# Side-chain swaps in a minibinder for an Idiomarinaceae hydrolase

A tryptophan sits in a loop of our target, an alpha/beta superfamily hydrolase from Idiomarinaceae. Together with a second tryptophan on a helix and a strand available for backbone pairing, it forms the site for a 65-residue minibinder. All structures and binding effects described here are computed, not measured.

Target sequence: MLVIFNHGKESGPWGSKIKVLAKTAEALGFSVTSVDYQGIDDPDQRVEKLTTYIEALTENFLLVGSSMGGYVATVAAAKTKSRGLFLMAPAFYLGGQANFDELTPACETQIVHGWKDDIVPVENSWRYAERTRAELHLVNDGHRLIDSLPQTNALFKRFLETLLKG

Starting binder: MRVLIIIYDKNGNEILEITDDGEIIKIRGNEDVDLEEIVRRVFAPLSEEELKEILEKLKELAKEQ

Computed backbone of the complex, before any changes:
Amino acid sequence: MLVIFNHGKESGPWGSKIKVLAKTAEALGFSVTSVDYQGIDDPDQRVEKLTTYIEALTENFLLVGSSMGGYVATVAAAKTKSRGLFLMAPAFYLGGQANFDELTPACETQIVHGWKDDIVPVENSWRYAERTRAELHLVNDGHRLIDSLPQTNALFKRFLETLLKG
Amino acid sequence: MRVLIIIYDKNGNEILEITDDGEIIKIRGNEDVDLEEIVRRVFAPLSEEELKEILEKLKELAKEQ
């Protein structure tokens, strides 16, 4: 099964968070890739790139996204047969064409969000999780989830282990 | 059990668990977590009276745990 990472607006495909999570996924026997969105500022054009990539796949996959990449992964998960969705401070309700009050991925979804986030309000993840029943993990951290990375990685490992059972 | 929301302290310990029907089923005594800050950030803007009521309910539930 392939884990597809989706980076945020100002980052690249192999930032420090993605590298840590990719090692965890590989250790559990997953294949990993990260889509390079550099040069594409519009989240809805990023969604188009991701869905085009997914259409060419012949294997099962799951989606991971951070910030704007969380927007992109969630929209793609609602349009595809993603086996899971793991989100870090997803940029919900902050612009773009997606309607997060209606859009519902069919797969298991977990969200990690820092309640001290001053870029993406944590209440946006709460709003989404209440409606979709995504499991929400609220940590003592800011938008980048740097200090909580070991905790986020442990949650991600548990999420992947649950998917291997199912 | 249908746990939907889990809140953690700075050390990664669980301090609150909230079910998908809105009930709080776990509260850990942890003095380094500001419940007021969490409530203000997670919920929509509240009046001081609404905030006080929510915090009193959370503290009362913590005593029962």
């Amino acid at each position: 099964m392939l884990v597809i990472f989706n980076h945020g607006k100002e980052s690249g495909p192999w930032g420090s968070k993605i590298k840590v999570l990719a090692k965890t996924a590989e250790a559990l026997g997953f294949s990993v890739t990260s889509v390079d969105y550099q040069g594409i500022d519009d989240p809805d054009q990023r969604v188009e790139k991701l869905t085009t990539y997914i259409e060419a796949l012949t294997e099962n996959f799951l989606l991971v996204g951070s910030s704007m990449g969380g927007y992109v992964a969630t929209v793609a998960a609602a349009k595809t047969k993603s086996r899971g969705l793991f989100l870090m401070a997803p940029a919900f309700y902050l612009g773009g064409q997606a309607n997060f009050d209606e859009l519902t991925p069919a797969c298991e979804t977990q969200i990690v969000h820092g309640w001290k986030d001053d870029i993406v309000p944590v209440e946006n993840s709460w709003r989404y999780a209440e409606r979709t029943r995504a499991e929400l993990h609220l940590v003592n951290d800011g938008h980048r989830l740097i200090d909580s990375l070991p905790q986020t990685n442990a949650l991600f490992k548990r999420f992947l282990e649950t998917l291997l059972k199912g | 059990m249908r746990v939907l929301i889990i809140i953690y302290d700075k050390n990664g310990n669980e301090i609150l668990e909230i079910t998908d029907d809105g009930e709080i089923i776990k509260i850990r005594g942890n003095e380094d977590v500001d419940l007021e800050e969490i409530v203000r950030r997670v919920f929509a803007p509240l009046s001081e009276e609404e905030l006080k009521e929510i915090l009193e309910k959370l503290k009362e539930l913590a005593k029962e745990q």

The binder's first strand pairs with target L136 and L138, while its first helix meets the tryptophans, W115 and W126. Below, residues numbered above 100 belong to the target and the rest to the binder. Each mutant is built on and compared with the baseline, the best design so far.

## What does D9T do?

D9T reduces predicted binding. The loop aspartate only grazes target N140, and the mutant cannot be placed reliably on the target, so contacts offer no explanation.

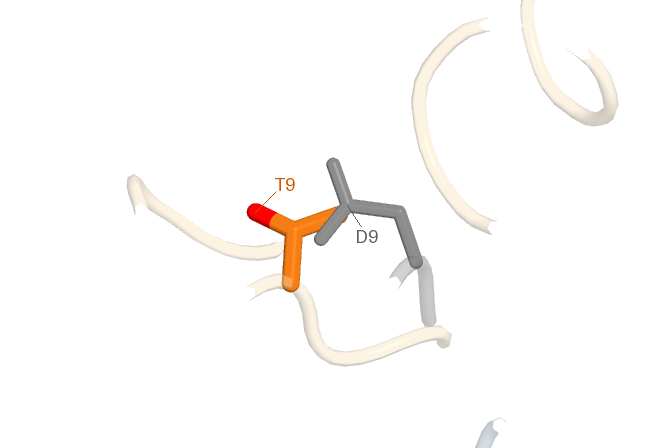
D9T is shown with the old side chain gray and the new one orange; target residues, blue in close-ups, are too distant to appear here. Each close-up shows one of several predicted models, with close polar atoms joined by dashes; the description keeps to bonds found in a majority of the models.

## How does I7V fare?

I7V brings a large predicted gain and becomes the baseline. Either side chain at this first-strand position rests against target W115 and L138, but valine is one carbon smaller.

Elsewhere, binder V42 now reaches V122, and P45 and L46 reach W126, while I5 leaves W126 and R41 leaves K116. The smaller residue may let the helix and following loop settle more snugly.

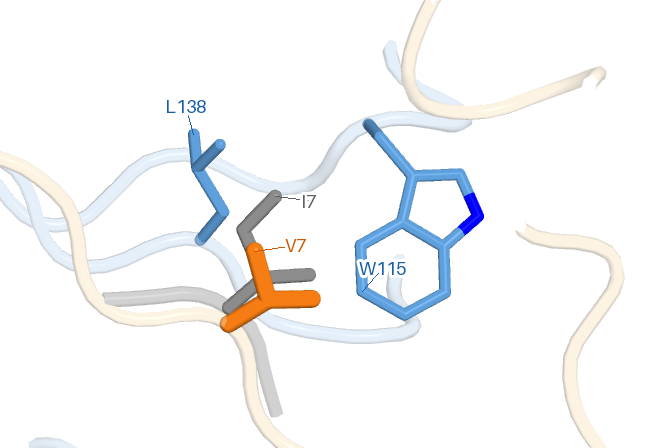
I7V is shown beside target W115 and L138.

## What comes of V3R/Y8I?

Predicted binding is weaker with V3R/Y8I. The loop arginine forms a salt bridge with target E135. On the first strand, isoleucine adds packing against Q151 and L155 but cannot make tyrosine's hydrogen bond to H137. That bond may outweigh the additions, though neither swap is tested alone.

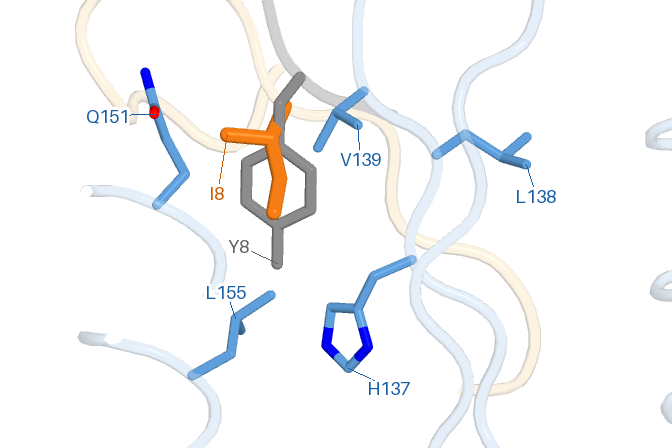
Y8I appears with target H137, V139, Q151 and L155.

## What happens with R2M/R41N?

R2M/R41N causes a large predicted loss. In the opening loop, methionine removes a positive charge near target R133 but gives up a salt bridge to E108 and a hydrogen bond to the R133 backbone. On the helix, asparagine still touches W115 but lacks arginine's bond to its backbone. Either set of lost polar contacts could be responsible.

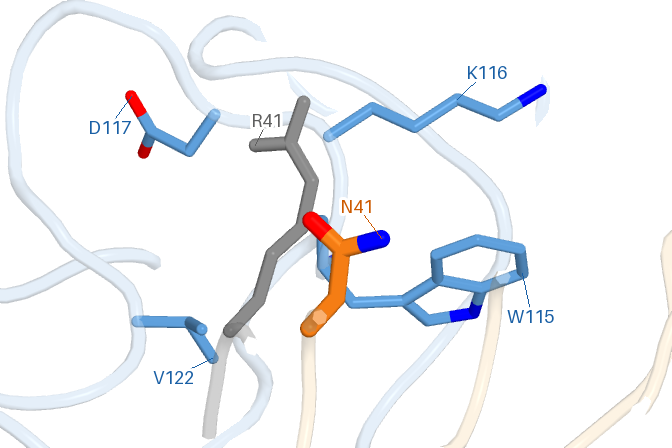
R41N is drawn with target W115, K116, D117 and V122.

## How does R41W/V42Y compare?

R41W/V42Y is expected to reduce affinity greatly. Helix position 41 trades its hold on target W115 for contact with V122, while position 42 keeps W126 but loses V122 and L138. Binder V33 and I38 also leave W115, suggesting that the adjacent rings are too bulky for the helix to sit as before.

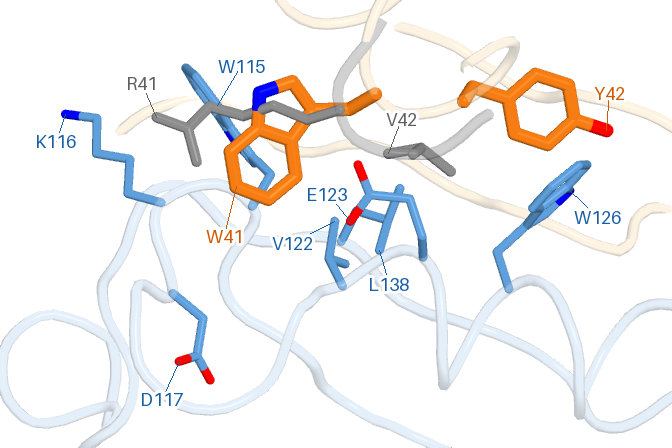
R41W/V42Y is shown with target W115, V122, W126 and L138.

## What does D20T/A44S change?

Predicted affinity decreases with D20T/A44S, a pair of loop swaps. Threonine replaces the salt bridge to target R133 with a hydrogen bond, and serine bonds to E123 where alanine packed against it. Losing the charge pair is a plausible cost, but the effects cannot be separated.

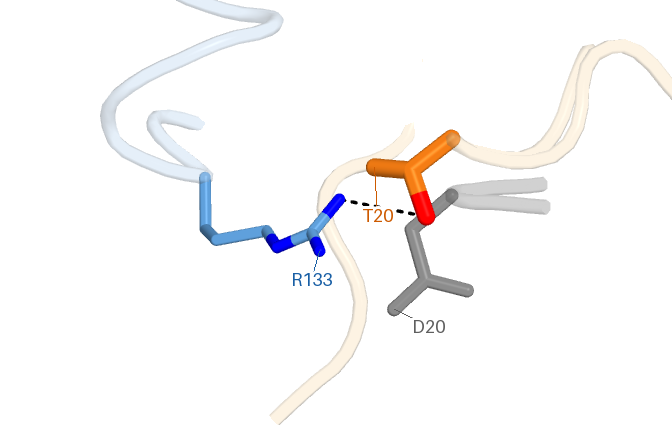
D20T appears beside target R133.

## Where does V7I/V42I land?

V7I/V42I leaves predicted binding much weaker. Position 7 keeps its partners, helix position 42 loses target V122, and binder R41 stops packing against W115. Undoing I7V could account for the drop by itself, so this says little about isoleucine at 42.

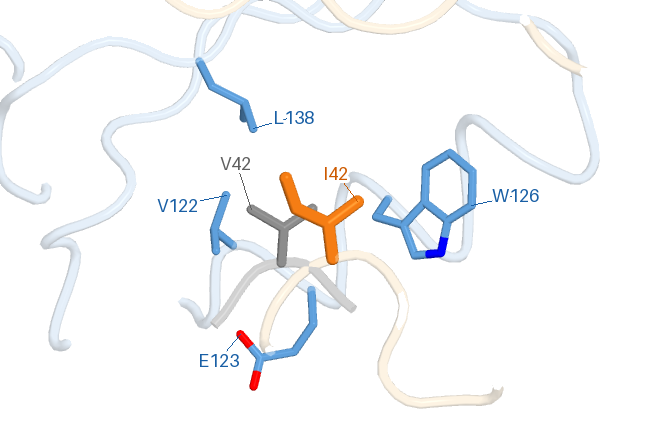
V42I is drawn with target V122, E123, W126 and L138.

## What follows from L4S/G12L?

L4S/G12L gives a predicted loss. Serine preserves the strand's backbone bond to target L136 but loses leucine's packing against R133, whose long side chain offers a partly nonpolar surface. The new loop leucine reaches Q151, though replacing a flexible glycine may carry its own cost.

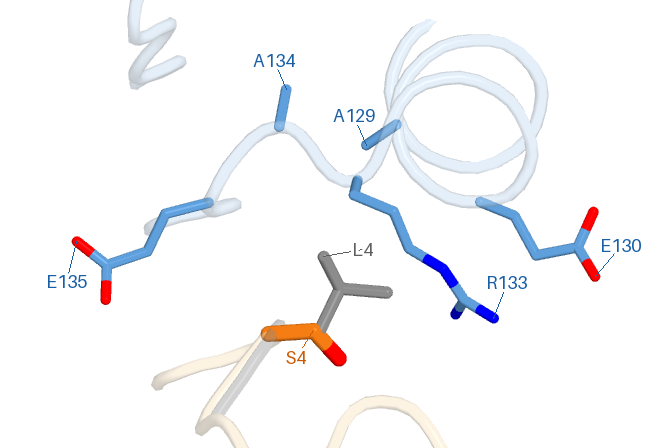
L4S is shown near target R133, A134 and E135.

## What is the effect of I38R/R41E?

Predicted affinity decreases sharply with I38R/R41E. Both helix positions lose target W115, neither finds a lasting new partner, and the binder shifts on the target. V7 and V33 leave W115 too. The likely problem is disruption of the largely nonpolar cluster around this tryptophan.

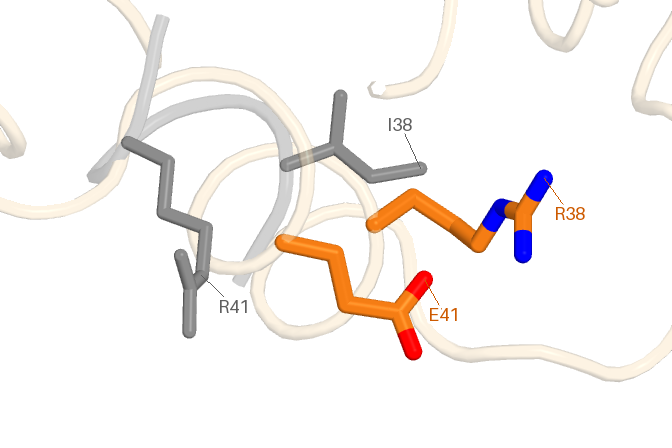
I38R/R41E is shown with the old binder overlaid on the new pose and no target residue near enough to draw.

## How does Y8R/F43L turn out?

Y8R/F43L greatly reduces predicted binding. In the baseline, the strand tyrosine contacts target H137 and V139, and the helix phenylalanine lies against W126. Removing both rings may cost packing, but the mutant's placement is too uncertain to tell.

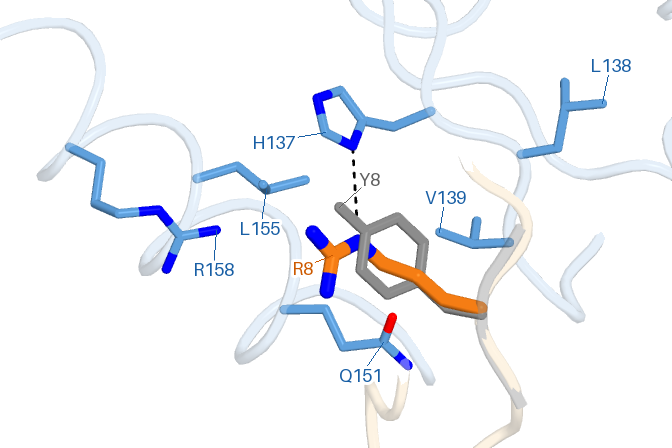
Y8R appears with target H137, V139, Q151 and R158.

## What does I5F/G12H do?

I5F/G12H produces a large predicted loss. On the strand, phenylalanine keeps target L136 but exchanges L138 for W126 and E130. Binder P45 and L46 lose W126, perhaps crowded out by the ring. The loop histidine adds contact with S148 and a hydrogen bond to Q151, although removing glycine may again contribute to the loss.

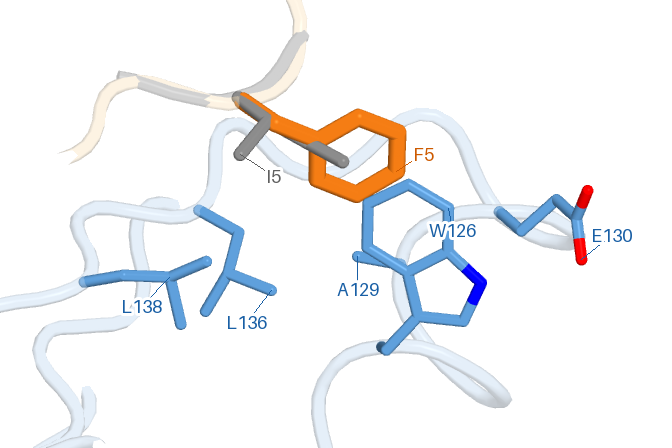
I5F is drawn among target W126, E130, L136 and L138.

## What comes of N11K/I27V?

Predicted binding is improved with N11K/I27V, and both swaps join the baseline. Neither loop position 11 nor third-strand position 27 touches the target consistently, before or after. Neighbouring K10 gains a salt bridge to target D147, so the benefit may be indirect, and it cannot be assigned to either swap.

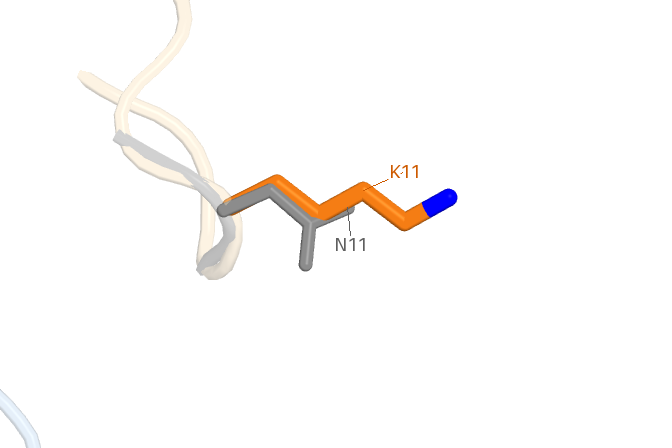
N11K is shown with no target residue close enough to draw.

## How does V42L/A44L fare?

With V42L/A44L, predicted binding is much weaker. Helix position 42 loses target V122, while loop position 44 still meets E123. Binder R41 loses its W115 packing and a salt bridge to D118, and P45 leaves E123. The added bulk may unsettle this end of the helix.

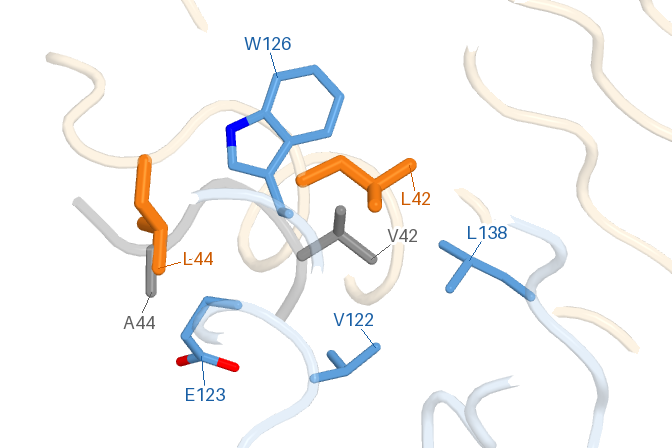
V42L/A44L appears with target V122, E123, W126 and L138.

## What happens with N30S/I38V?

N30S/I38V is expected to enhance affinity and becomes the baseline. Loop position 30 has no lasting target contact in either form, and valine at helix position 38 keeps isoleucine's contact with W115. Binder D32 gains a backbone hydrogen bond to N140, while the K10 and R41 salt bridges disappear. A closer fit is possible, but the contacts do not show which swap helps.

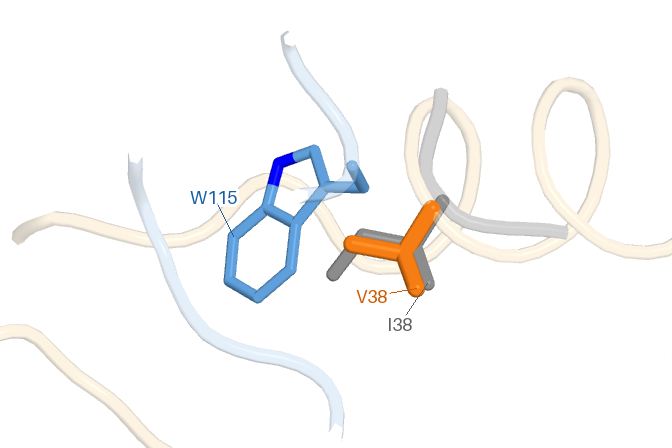
I38V is shown beside target W115.

## What does K10L/V33N change?

K10L/V33N lowers predicted affinity substantially. Both swaps lie in loops: leucine touches target N140 as lysine did, but asparagine loses valine's contact with W115. Binder V7 also leaves W115, V42 leaves V122, and D32 loses its bond to N140. A polar residue may suit the tryptophan's surroundings poorly, though K10L could share the responsibility.

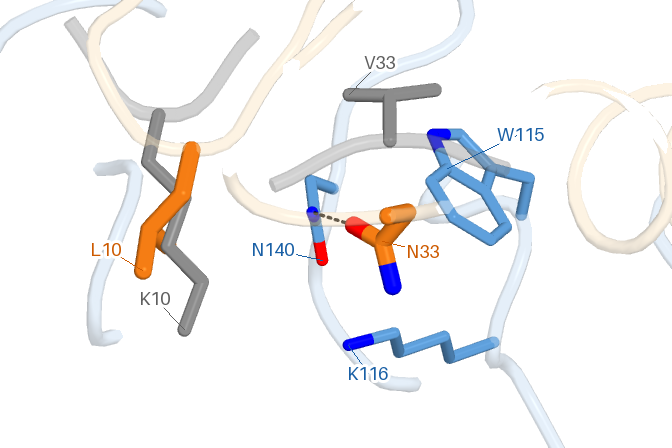
K10L/V33N is drawn with target W115, K116 and N140.

## How does Y8W/V42L compare?

Predicted binding is reduced with Y8W/V42L. The strand tryptophan preserves tyrosine's contacts, including a hydrogen bond to target H137, and adds L155. Leucine keeps valine's partners this time, but binder A44 and P45 leave E123, and P45 also leaves W126. Extra bulk at 42 may displace that loop, although Y8W is not tested separately.

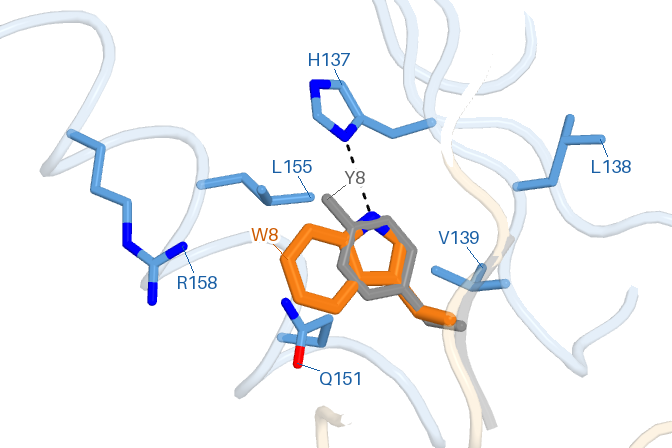
Y8W appears with target H137, L138, V139 and L155.

## The design with I7V/N11K/I27V/N30S/I38V

The best design of the series carries these five swaps, and its predicted binding is much stronger than that of the starting binder. Its interface is modelled with confidence.

Final binder: MRVLIIVYDKKGNEILEITDDGEIIKVRGSEDVDLEEVVRRVFAPLSEEELKEILEKLKELAKEQ

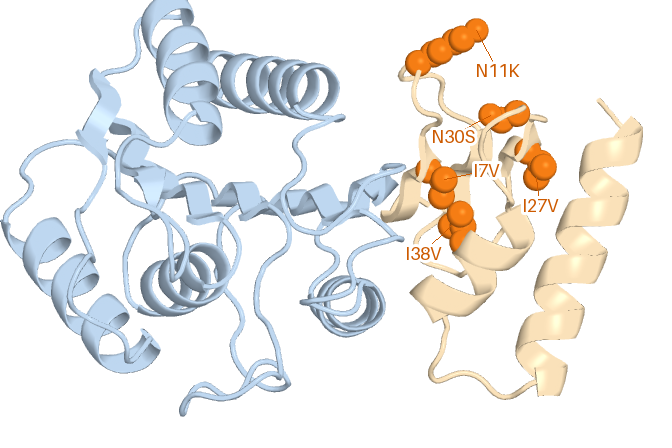
The final complex shows the target in pale blue, the binder in pale orange, and side chains that differ from the start as orange spheres.

## What does this target want from a binder?

The predictions favor a strand that pairs with target L136 and L138 through the backbones of binder L4, I6 and Y8, with nonpolar side chains covering both tryptophans. Binder V7, V33 and V38 gather around W115, while R41 bonds to its backbone. V42, F43, P45 and L46 cover W126. The clearest preference is for valine over isoleucine at position 7; most others are inferred from paired swaps.

Around this core, the favored designs keep tyrosine at 8 for target H137, and leucine at 4 and aspartate at 20 for R133. They also retain D9 and G12 in the binder's loop. They avoid added bulk at 5 and 42, polar or charged residues at 33 and 38, and replacements for R41. Several mutants add contacts yet lose predicted affinity, so judge each swap by what happens to its neighbours as well.